The surface this binder covers is a shallow, mostly acidic patch. One edge is a helix carrying two histidines and a methionine, the middle is a strand with an exposed glutamate, and the other edge is a loop rich in acidic side chains. It belongs to a GCN5 family acetyltransferase from Paenibacillus, and the sequence shown may be only one domain of it. The binder is a nanobody, which reaches its target mainly through three loops, CDR1, CDR2 and CDR3. Everything said here about structure or binding comes from computed prediction; nothing was measured at the bench.

Target, GCN5 family acetyltransferase: MTNLIVHEVADLNAADLTEILRESTEEGHRHINRLLREYITGTNRFDQESEALFACRMDHRLIGICGLNRDPYAEANIGRVRRLYVLKEFRGHGVGRRLVEAVIHMASSHYSKLVLKTDNPQASEFYKRLGFREISNNGLVTHELQF
Starting nanobody: QVQLQESGGGLVQAGGSLTLSCAVSGLISSVKATGWFRQAPGKEREFVAAIREFTGAAYYTDSVKGRFTISRDNAKNTVFLQMNSLKPEDTAVYYCAAARTGSRRRFANPDGYDYWGQGTQVTVSS

Backbone model:
Amino acid sequence: MTNLIVHEVADLNAADLTEILRESTEEGHRHINRLLREYITGTNRFDQESEALFACRMDHRLIGICGLNRDPYAEANIGRVRRLYVLKEFRGHGVGRRLVEAVIHMASSHYSKLVLKTDNPQASEFYKRLGFREISNNGLVTHELQF
Amino acid sequence: QVQLQESGGGLVQAGGSLTLSCAVSGLISSVKATGWFRQAPGKEREFVAAIREFTGAAYYTDSVKGRFTISRDNAKNTVFLQMNSLKPEDTAVYYCAAARTGSRRRFANPDGYDYWGQGTQVTVSS
């Protein structure tokens, strides 16, 4: 498990996403389908200076993704964690942590705060271990990390 | 300001390889992306490749994908363009350029680059 590579995606290949899209859909998640649709149509390609889409690969196989957008619901100095997914086979091996750490590192250089929304208690505990704090607010944000 | 100096150009046979270097000096911290452009006689300057400083992500024009590799040596403030499987149509003056923005929307557009080198000639003979 030491051959995991986290890098920014330069140009998202829909074929690379096939496995993640299928698995996430089978688990009832829709955010990966939304990622692909928004990427293909050009409405969100993670391509501004403050944005990036990160992938984790093992031997060229895309096993996890996570993105950083400027928060579309807030002022320009707030970033949002987007589209985290890790293949089931690779969960519990630090893939999600490494992806979100890449997002945090980039966000710390561009934003005063990083936010996200999750209803999943396990995801909530995962983000809290990474330094996020759970908050009660307007239904668009459940967790934040101040820089 | 930022200064860019290309090197490594020359004459090479078709199918051969060549490595271009771009040495970056001056206010290096202001550089958020470095790109390579090329211009053949009588043609417009065209995008070849770019590398994003913060993430190291590399971007290529379609005609060079799989043949060219852009990379960066952090210790030397130097950006490289490794050119393999060269073709006569790759013949051009190659320019290094630096941008103060990391936005990918501008990487293929020469207007997105604030600093330019003098160019180095690459000639690919058949």

Residues are counted sequentially along each chain as shown. In the starting model, the binder's CDR2 sits over the target's Glu8. Arg52 forms a salt bridge with it, Thr55 and Tyr59 hydrogen-bond to it, and Ala57 rests against it. The binder's Phe54 leans on the helix at the target's His105, Met106 and Ser109. CDR3 works the acidic loop: Thr101 reaches Glu49, while Ser103, Arg104 and Arg105 gather around Asp47. Each design below is compared with the working design, meaning the best one so far.

The first design pairs two edits, T55Y in CDR2 and R104W in CDR3. Thr55 hydrogen-bonds to the target's Glu8 and touches the target's Phe54. Arg104 lies along Asp47, and its side chain hydrogen-bonds to the backbone of Val9, Ala10 and Arg45. Is the T55Y, R104W variant a weaker or stronger partner for the target?

Prediction: Weaker, it appears, and by a wide margin. The model finds no dependable placement for either new side chain. Tryptophan gives up arginine's charge and tyrosine is much bulkier than threonine, so either could be to blame; the pair can't be separated here. The starting design remains the working design.

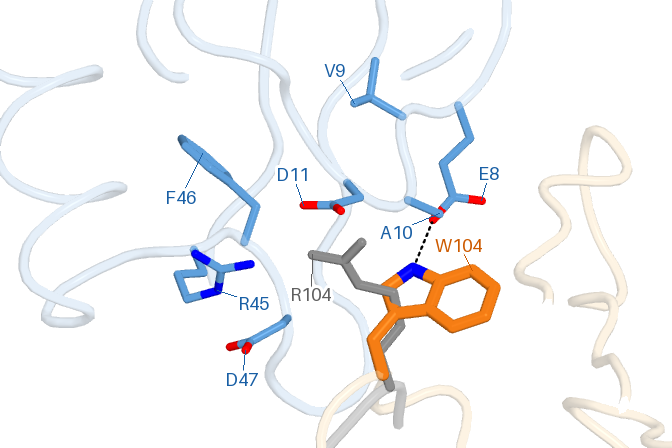
Close-up of R104W, with the old side chain in gray, the new one in orange and target residues, including Val9, Ala10, Arg45 and Asp47, in blue. In every panel, a dashed line is a polar contact in that particular model; the discussion ignores those that don't recur across predictions.

The next design combines R52L in CDR2 with T101S in CDR3. Arg52 holds the target's Glu8 by a salt bridge and hydrogen-bonds to the backbone of Gln48, Glu49 and Glu51. Thr101 hydrogen-bonds to Glu49. Is the R52L, T101S variant going to bind the target worse?

Prediction: Yes, much worse. Neither new residue has a trustworthy modelled position. Leucine can't form a salt bridge or side-chain hydrogen bonds, which probably matters beside Glu8, though the serine edit came along too. The working design is unchanged.

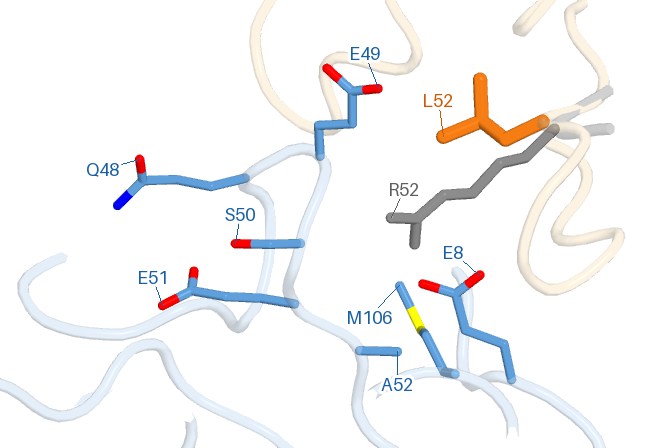
Close-up of R52L laid onto the earlier design's pose, with the target's Glu8, Gln48, Glu49, Glu51 and Met106 among the residues drawn.

Now two CDR2 edits arrive together, F54Q and Y59W. The binder's Phe54 rests on His105, Met106 and Ser109 of the target's helix. Tyr59 hydrogen-bonds to Glu8 and lies against Ala10. Would F54Q and Y59W strengthen how the binder grips the target?

Prediction: Yes, the pair strengthens binding. Gln54 still touches Met106 and now hydrogen-bonds to Ser109, while Trp59 covers Glu8 and Ala10 and bonds to Ala10's backbone. Elsewhere, the binder's Lys32 gains a salt bridge to Glu49 and a hydrogen bond to His110, and Arg52 trades two backbone hydrogen bonds for contact with Met106. A polar side chain plausibly suits the helix edge, but the two edits share the credit. Both are carried forward.

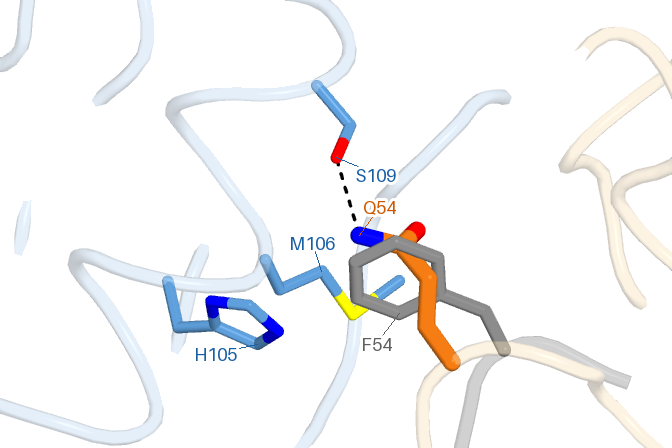
Close-up of F54Q, with the target's His105, Met106 and Ser109.

T55Y returns, this time alone and on the new working design. Thr55 still hydrogen-bonds to the target's Glu8 and sits against that residue and the target's Phe54. Would T55Y make the binder better?

Prediction: Probably not; it looks far worse. Tyr55 gets no reliable placement. Tyrosine keeps a hydroxyl group, so its size is the likelier problem in a spot that threonine fills. Thr55 stays.

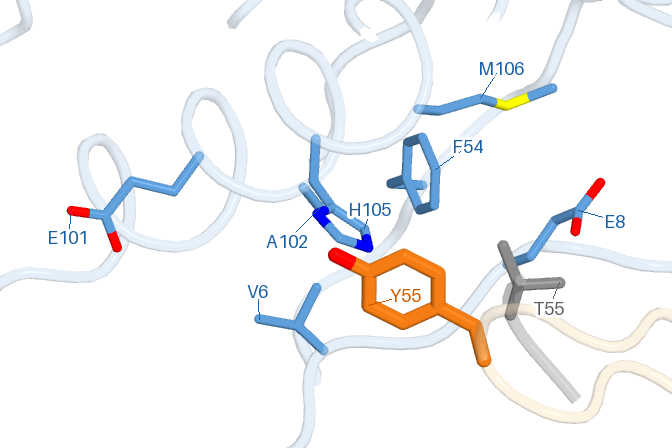
Close-up of T55Y, with the target's Glu8, Phe54, His105 and Met106 among the residues drawn.

Q54N changes the CDR2 residue facing the helix. Gln54 touches the target's Met106 and hydrogen-bonds to Ser109. Is the Q54N variant a weaker or stronger partner for the target?

Prediction: Weaker, it appears, and strongly so. No settled pose emerges for Asn54. Asparagine has the same amide group on a shorter side chain, so reach may be what is missing. Gln54 stays.

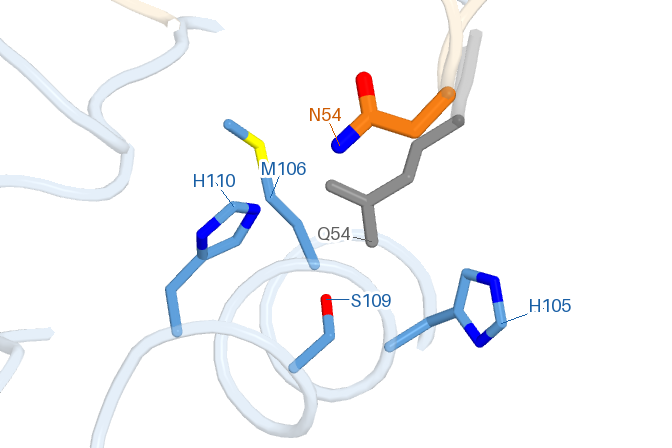
Close-up of Q54N, with the target's His105, Met106, Ser109 and His110.

Another pair follows: A57P in CDR2 and R105T in CDR3. Ala57 rests on the target's Glu8. Arg105 forms a salt bridge with Asp47, pairs with it backbone to backbone, and also touches Gln48. Is the A57P, R105T variant going to bind the target worse?

Prediction: Yes, a great deal worse. Both new residues lack a dependable modelled position. Threonine loses the positive charge facing Asp47, and proline stiffens the chain; either might contribute, and this design can't say which. Neither edit is kept.

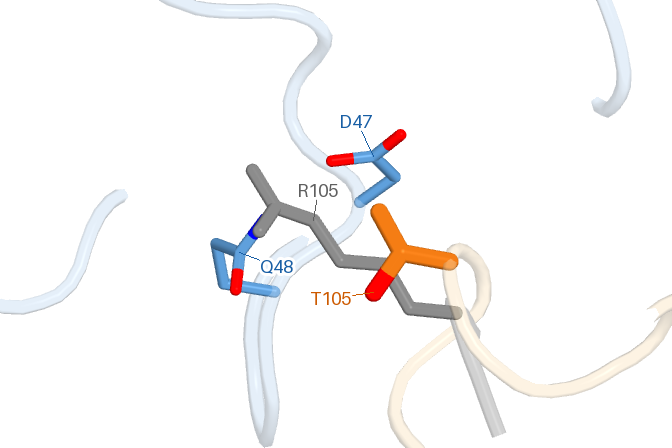
Close-up of R105T, with the target's Asp47 and Gln48.

S103L puts a greasy side chain in CDR3. Ser103's side chain hydrogen-bonds to the backbone of the target's Asp47. Would S103L strengthen how the binder grips the target?

Prediction: No, binding stays roughly where it was. Leu103 makes no lasting contact, and the whole pose shifts. Lys32 lets go of Glu49 and His110, and Gln54 swaps Ser109 for His105. In return, Arg52 bonds to Glu49's backbone and the binder's Lys65 forms a salt bridge with Asp11. These gains and losses may roughly cancel. Ser103 stays.

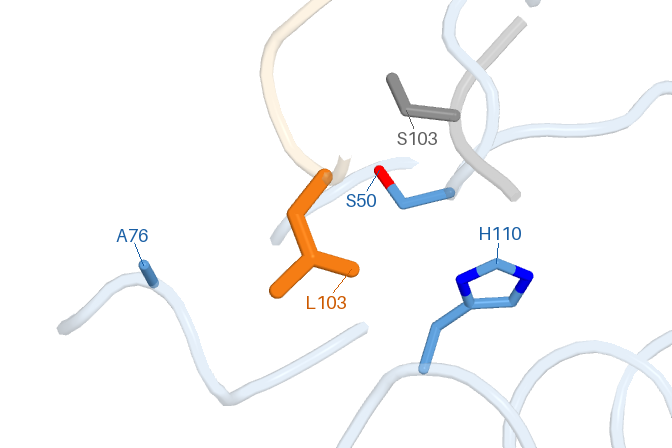
Close-up of S103L with the old binder laid onto the new pose, showing the target's Ser50, Ala76 and His110.

A57R places a long, charged side chain where Ala57 rests against the target's Glu8. Would A57R make the binder better?

Prediction: Probably not; it looks far worse. Arg57 has no credible placement. On charge alone, arginine beside a glutamate sounds attractive, so the likelier obstacle is its bulk in a place held by a very small residue. Ala57 stays.

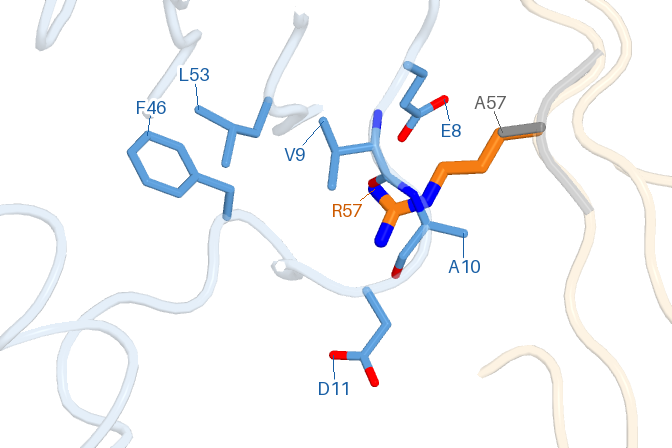
Close-up of A57R laid onto the earlier design's pose, with the target's Glu8, Ala10, Asp11 and Leu53 among the residues drawn.

G102F adds an aromatic ring to CDR3 at a residue with no side chain. Gly102 uses its backbone to hydrogen-bond to the target's Glu49 and to the backbone of Ser50. Is the G102F variant a weaker or stronger partner for the target?

Prediction: Weaker, it appears, by a large step. Phe102 only grazes Glu49. Lys32 loses both its contacts and Arg52 leaves Met106, despite a new salt bridge from Arg104 to Glu8 and new hydrogen bonds from Arg52 and Gln54. The ring's bulk probably disturbs a close backbone contact. Gly102 stays.

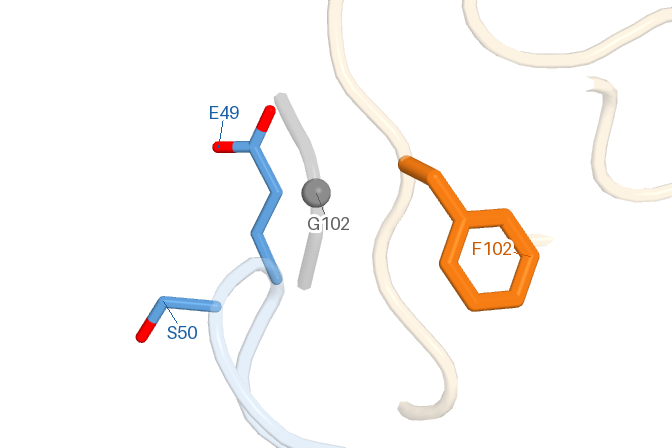
Close-up of G102F, with the target's Glu49 and Ser50.

T55I tries a branched, oily residue at the CDR2 position where Thr55 hydrogen-bonds to the target's Glu8 and touches the target's Phe54. Is the T55I variant going to bind the target worse?

Prediction: Yes, far worse. The model can't place Ile55 with any assurance. Isoleucine is larger than threonine, as tyrosine was, and it also lacks the hydroxyl, so a small side chain seems to be what fits. Thr55 stays.

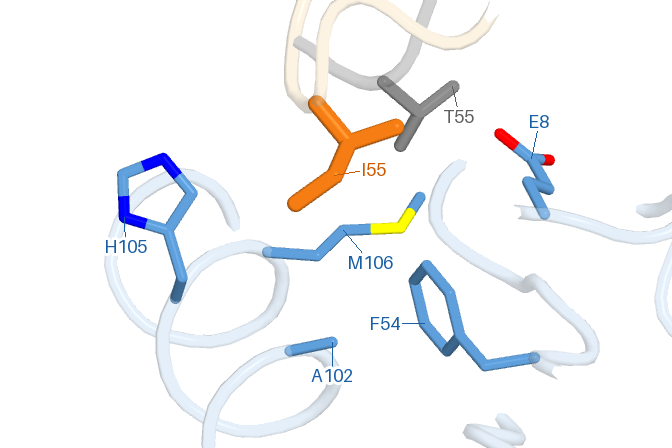
Close-up of T55I, with the target's Glu8, Phe54, His105 and Met106 among the residues drawn.

R105K swaps one positive side chain for another in CDR3. Arg105 has its salt bridge and backbone pairing with the target's Asp47, plus contact with Gln48. Would R105K strengthen how the binder grips the target?

Prediction: No, binding stays roughly where it was. Lys105 keeps the backbone pairing and its contact with Asp47, but the salt bridge and the Gln48 contact are gone from the model. Keeping a positive charge near Asp47 may be enough. Arg105 stays.

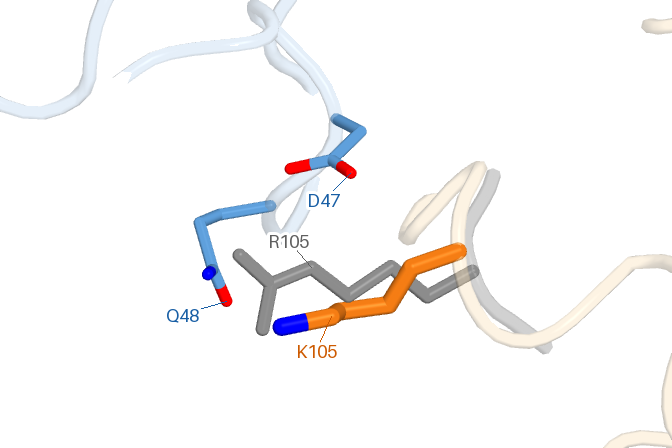
Close-up of R105K, with the target's Asp47 and Gln48.

R52K makes the same kind of swap in CDR2. Arg52 forms a salt bridge with the target's Glu8, touches Met106 and hydrogen-bonds to Glu51's backbone. Would R52K make the binder better?

Prediction: Probably not; it looks far worse. Lys52 keeps the salt bridge and the Glu51 bond but loses Met106. Farther off, Lys32 drops Glu49 and His110, and Gly102 loses its pairing with Ser50, while Gln54 gains His110. Lysine has fewer hydrogen-bonding groups than arginine, but the surviving local contacts don't fully explain so large a drop. Arg52 stays.

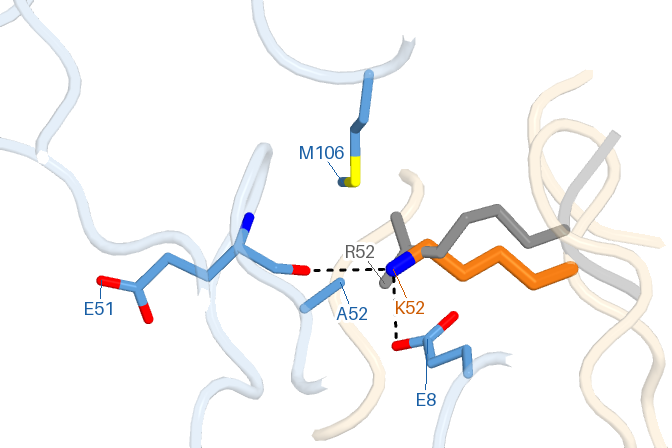
Close-up of R52K, with the target's Glu8, Glu51, Ala52 and Met106.

G102A and R104H come together in CDR3. Gly102 makes its backbone bonds to the target's Glu49 and Ser50. Arg104 pairs with Asp47 through the backbone and reaches Ala10's backbone with its side chain, though it also sits near the like-charged Arg45 of the target. Is the G102A, R104H variant a weaker or stronger partner for the target?

Prediction: Weaker, it appears, and markedly. Ala102 has only glancing contact with Glu49 and Ser50. His104 keeps Asp47 but loses Ala10, Lys32 loses its partners, and Arg52 leaves Met106. Histidine's shorter reach or the added methyl group could each matter; the pair leaves that open. Neither is kept.

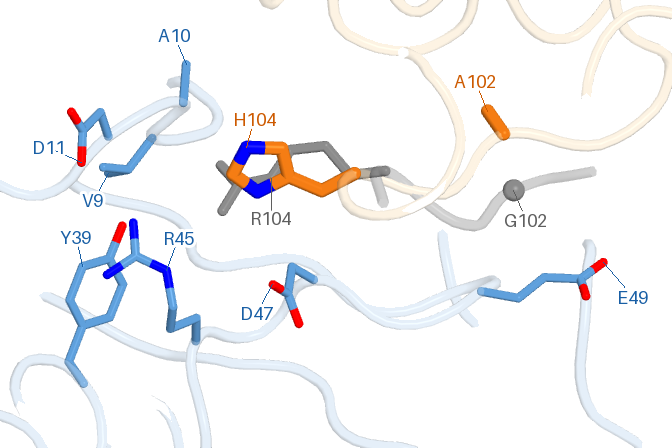
Close-up of R104H and G102A, with the target's Ala10, Arg45, Asp47 and Glu49 among the residues drawn.

R100E reverses a charge in CDR3, at an arginine with no lasting contact with the target. Is the R100E variant going to bind the target worse?

Prediction: No, better. Glu100 itself merely brushes the target's Glu49. The pose shifts: Arg52 bonds to Glu49's backbone, Gln54 moves from Ser109 to His105, and Lys65 pairs with Asp11, while Lys32 loses Glu49 and His110. The same exchange came with S103L without a gain, so these contacts don't explain the improvement. R100E is carried forward.

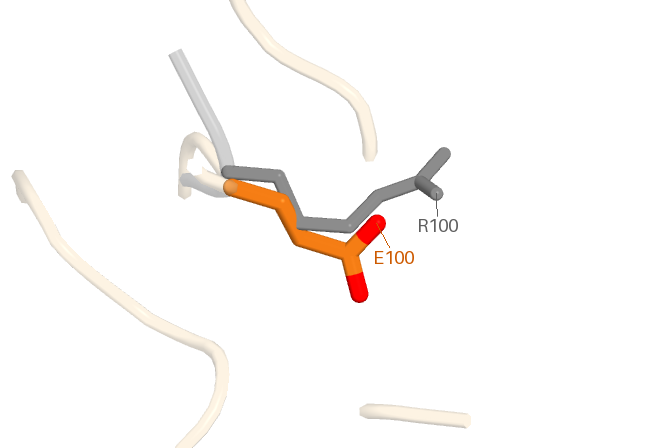
Close-up of R100E; no target residue is close enough to be drawn.

F107I removes an aromatic ring from CDR3. Phe107 pairs backbone to backbone with the target's Asp47 and lies against Asp47 and Glu49. Would F107I strengthen how the binder grips the target?

Prediction: No, it weakens the grip severely. Ile107 has no stable contact and the pose moves again. Trp59 leaves Glu8 and Lys65 loses Asp11, though Thr101 gains Glu49 and Gln54 exchanges His105 for Ser109 and His110. Isoleucine lacks phenylalanine's broad, flat ring, which may be needed to cover this loop. Phe107 stays.

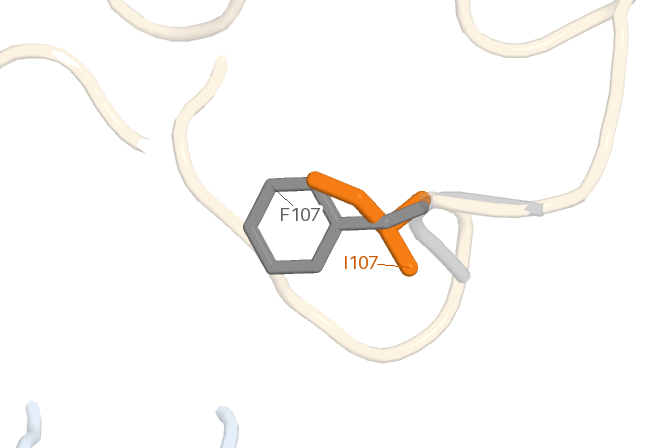
Close-up of F107I with the old binder laid onto the new pose; no target residue is close enough to be drawn.

S103Y revisits the CDR3 serine, which in the current pose hydrogen-bonds to the target's Glu49 through its backbone. Would S103Y make the binder better?

Prediction: Probably not; it looks worse. Tyr103 shifts its backbone bond to Ser50 and rests there. The neighboring Arg104 loses its bonds to Glu49 and to His110's backbone, and ends up near the target's like-charged Arg70. Tyrosine's bulk may be pushing the loop aside. Ser103 stays.

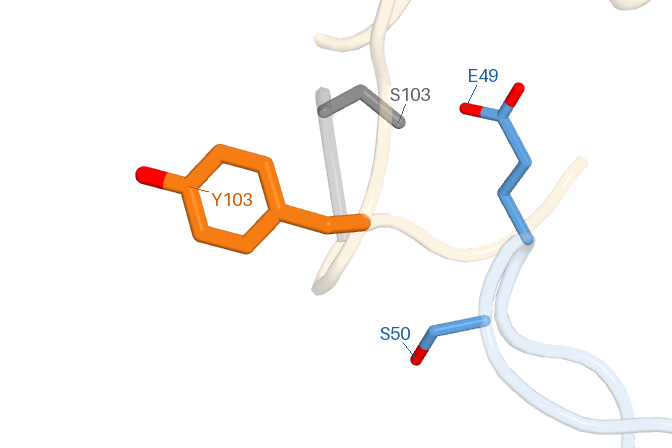
Close-up of S103Y, with the target's Glu49 and Ser50.

K32S shortens a CDR1 side chain. Since the pose shift that came with R100E, Lys32 has had no lasting contact with the target. Is the K32S variant a weaker or stronger partner for the target?

Prediction: Stronger, it appears. Ser32 hydrogen-bonds to the target's Glu49 and nestles against it. A small polar residue may simply suit this pose better than a long lysine that had lost its partner. K32S is carried forward.

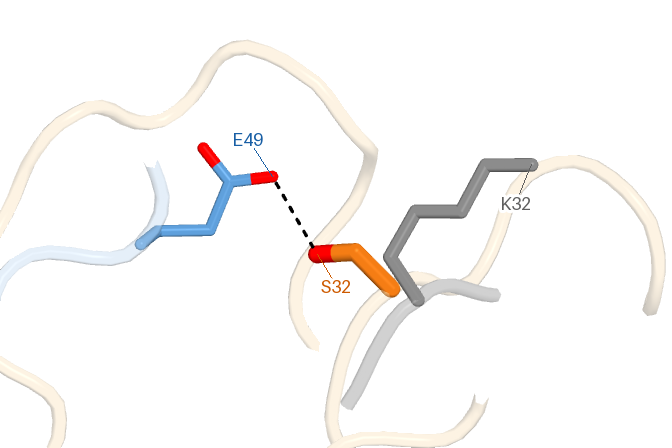
Close-up of K32S, with the target's Glu49.

That makes the best design the starting nanobody plus F54Q, Y59W, R100E and K32S, and it is predicted to bind far better than the start.

Final nanobody: QVQLQESGGGLVQAGGSLTLSCAVSGLISSVSATGWFRQAPGKEREFVAAIREQTGAAWYTDSVKGRFTISRDNAKNTVFLQMNSLKPEDTAVYYCAAAETGSRRRFANPDGYDYWGQGTQVTVSS

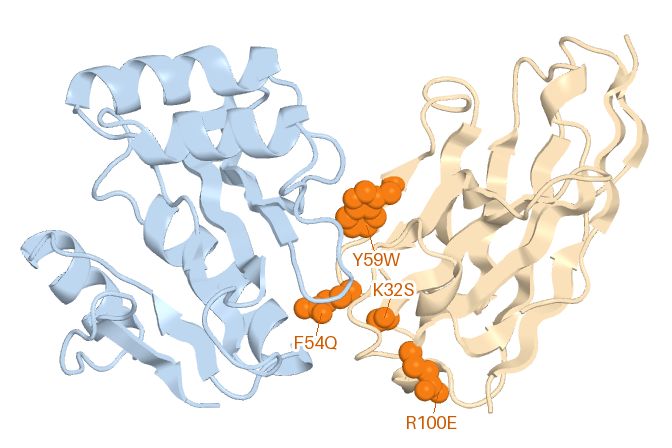
The whole final complex, with the target in pale blue, the binder in pale orange and the side chains that differ from the start as orange spheres.

What does this target want from a binder? The predictions favor a CDR2 built closely around Glu8. Position 52 calls for arginine: lysine alone fell far behind, and leucine did so alongside another edit. Positions 55 and 57 want to stay small, as threonine and alanine; bulk is best avoided at both, even when its charge looks complementary. At 54, glutamine suits the helix edge and asparagine does not. Tryptophan at 59 looks good against Glu8 and Ala10, but it arrived with Gln54, so its own share is unknown.

Around the acidic loop, the predictions favor a small polar residue at 32, glycine at 102 and an aromatic ring at 107. Serine is the safe choice at 103, where leucine was neutral and tyrosine worse. Arginine is the cautious choice at 104, since both replacements were tested only in pairs. At 105, lysine did about as well as arginine, while threonine failed only in company with another edit. In the final pose it is Arg106 that forms the salt bridge with Asp47, so positive charge facing this loop still looks useful. Glutamate at 100 helps for reasons the contacts don't reveal, and is best treated as an observation, not a rule.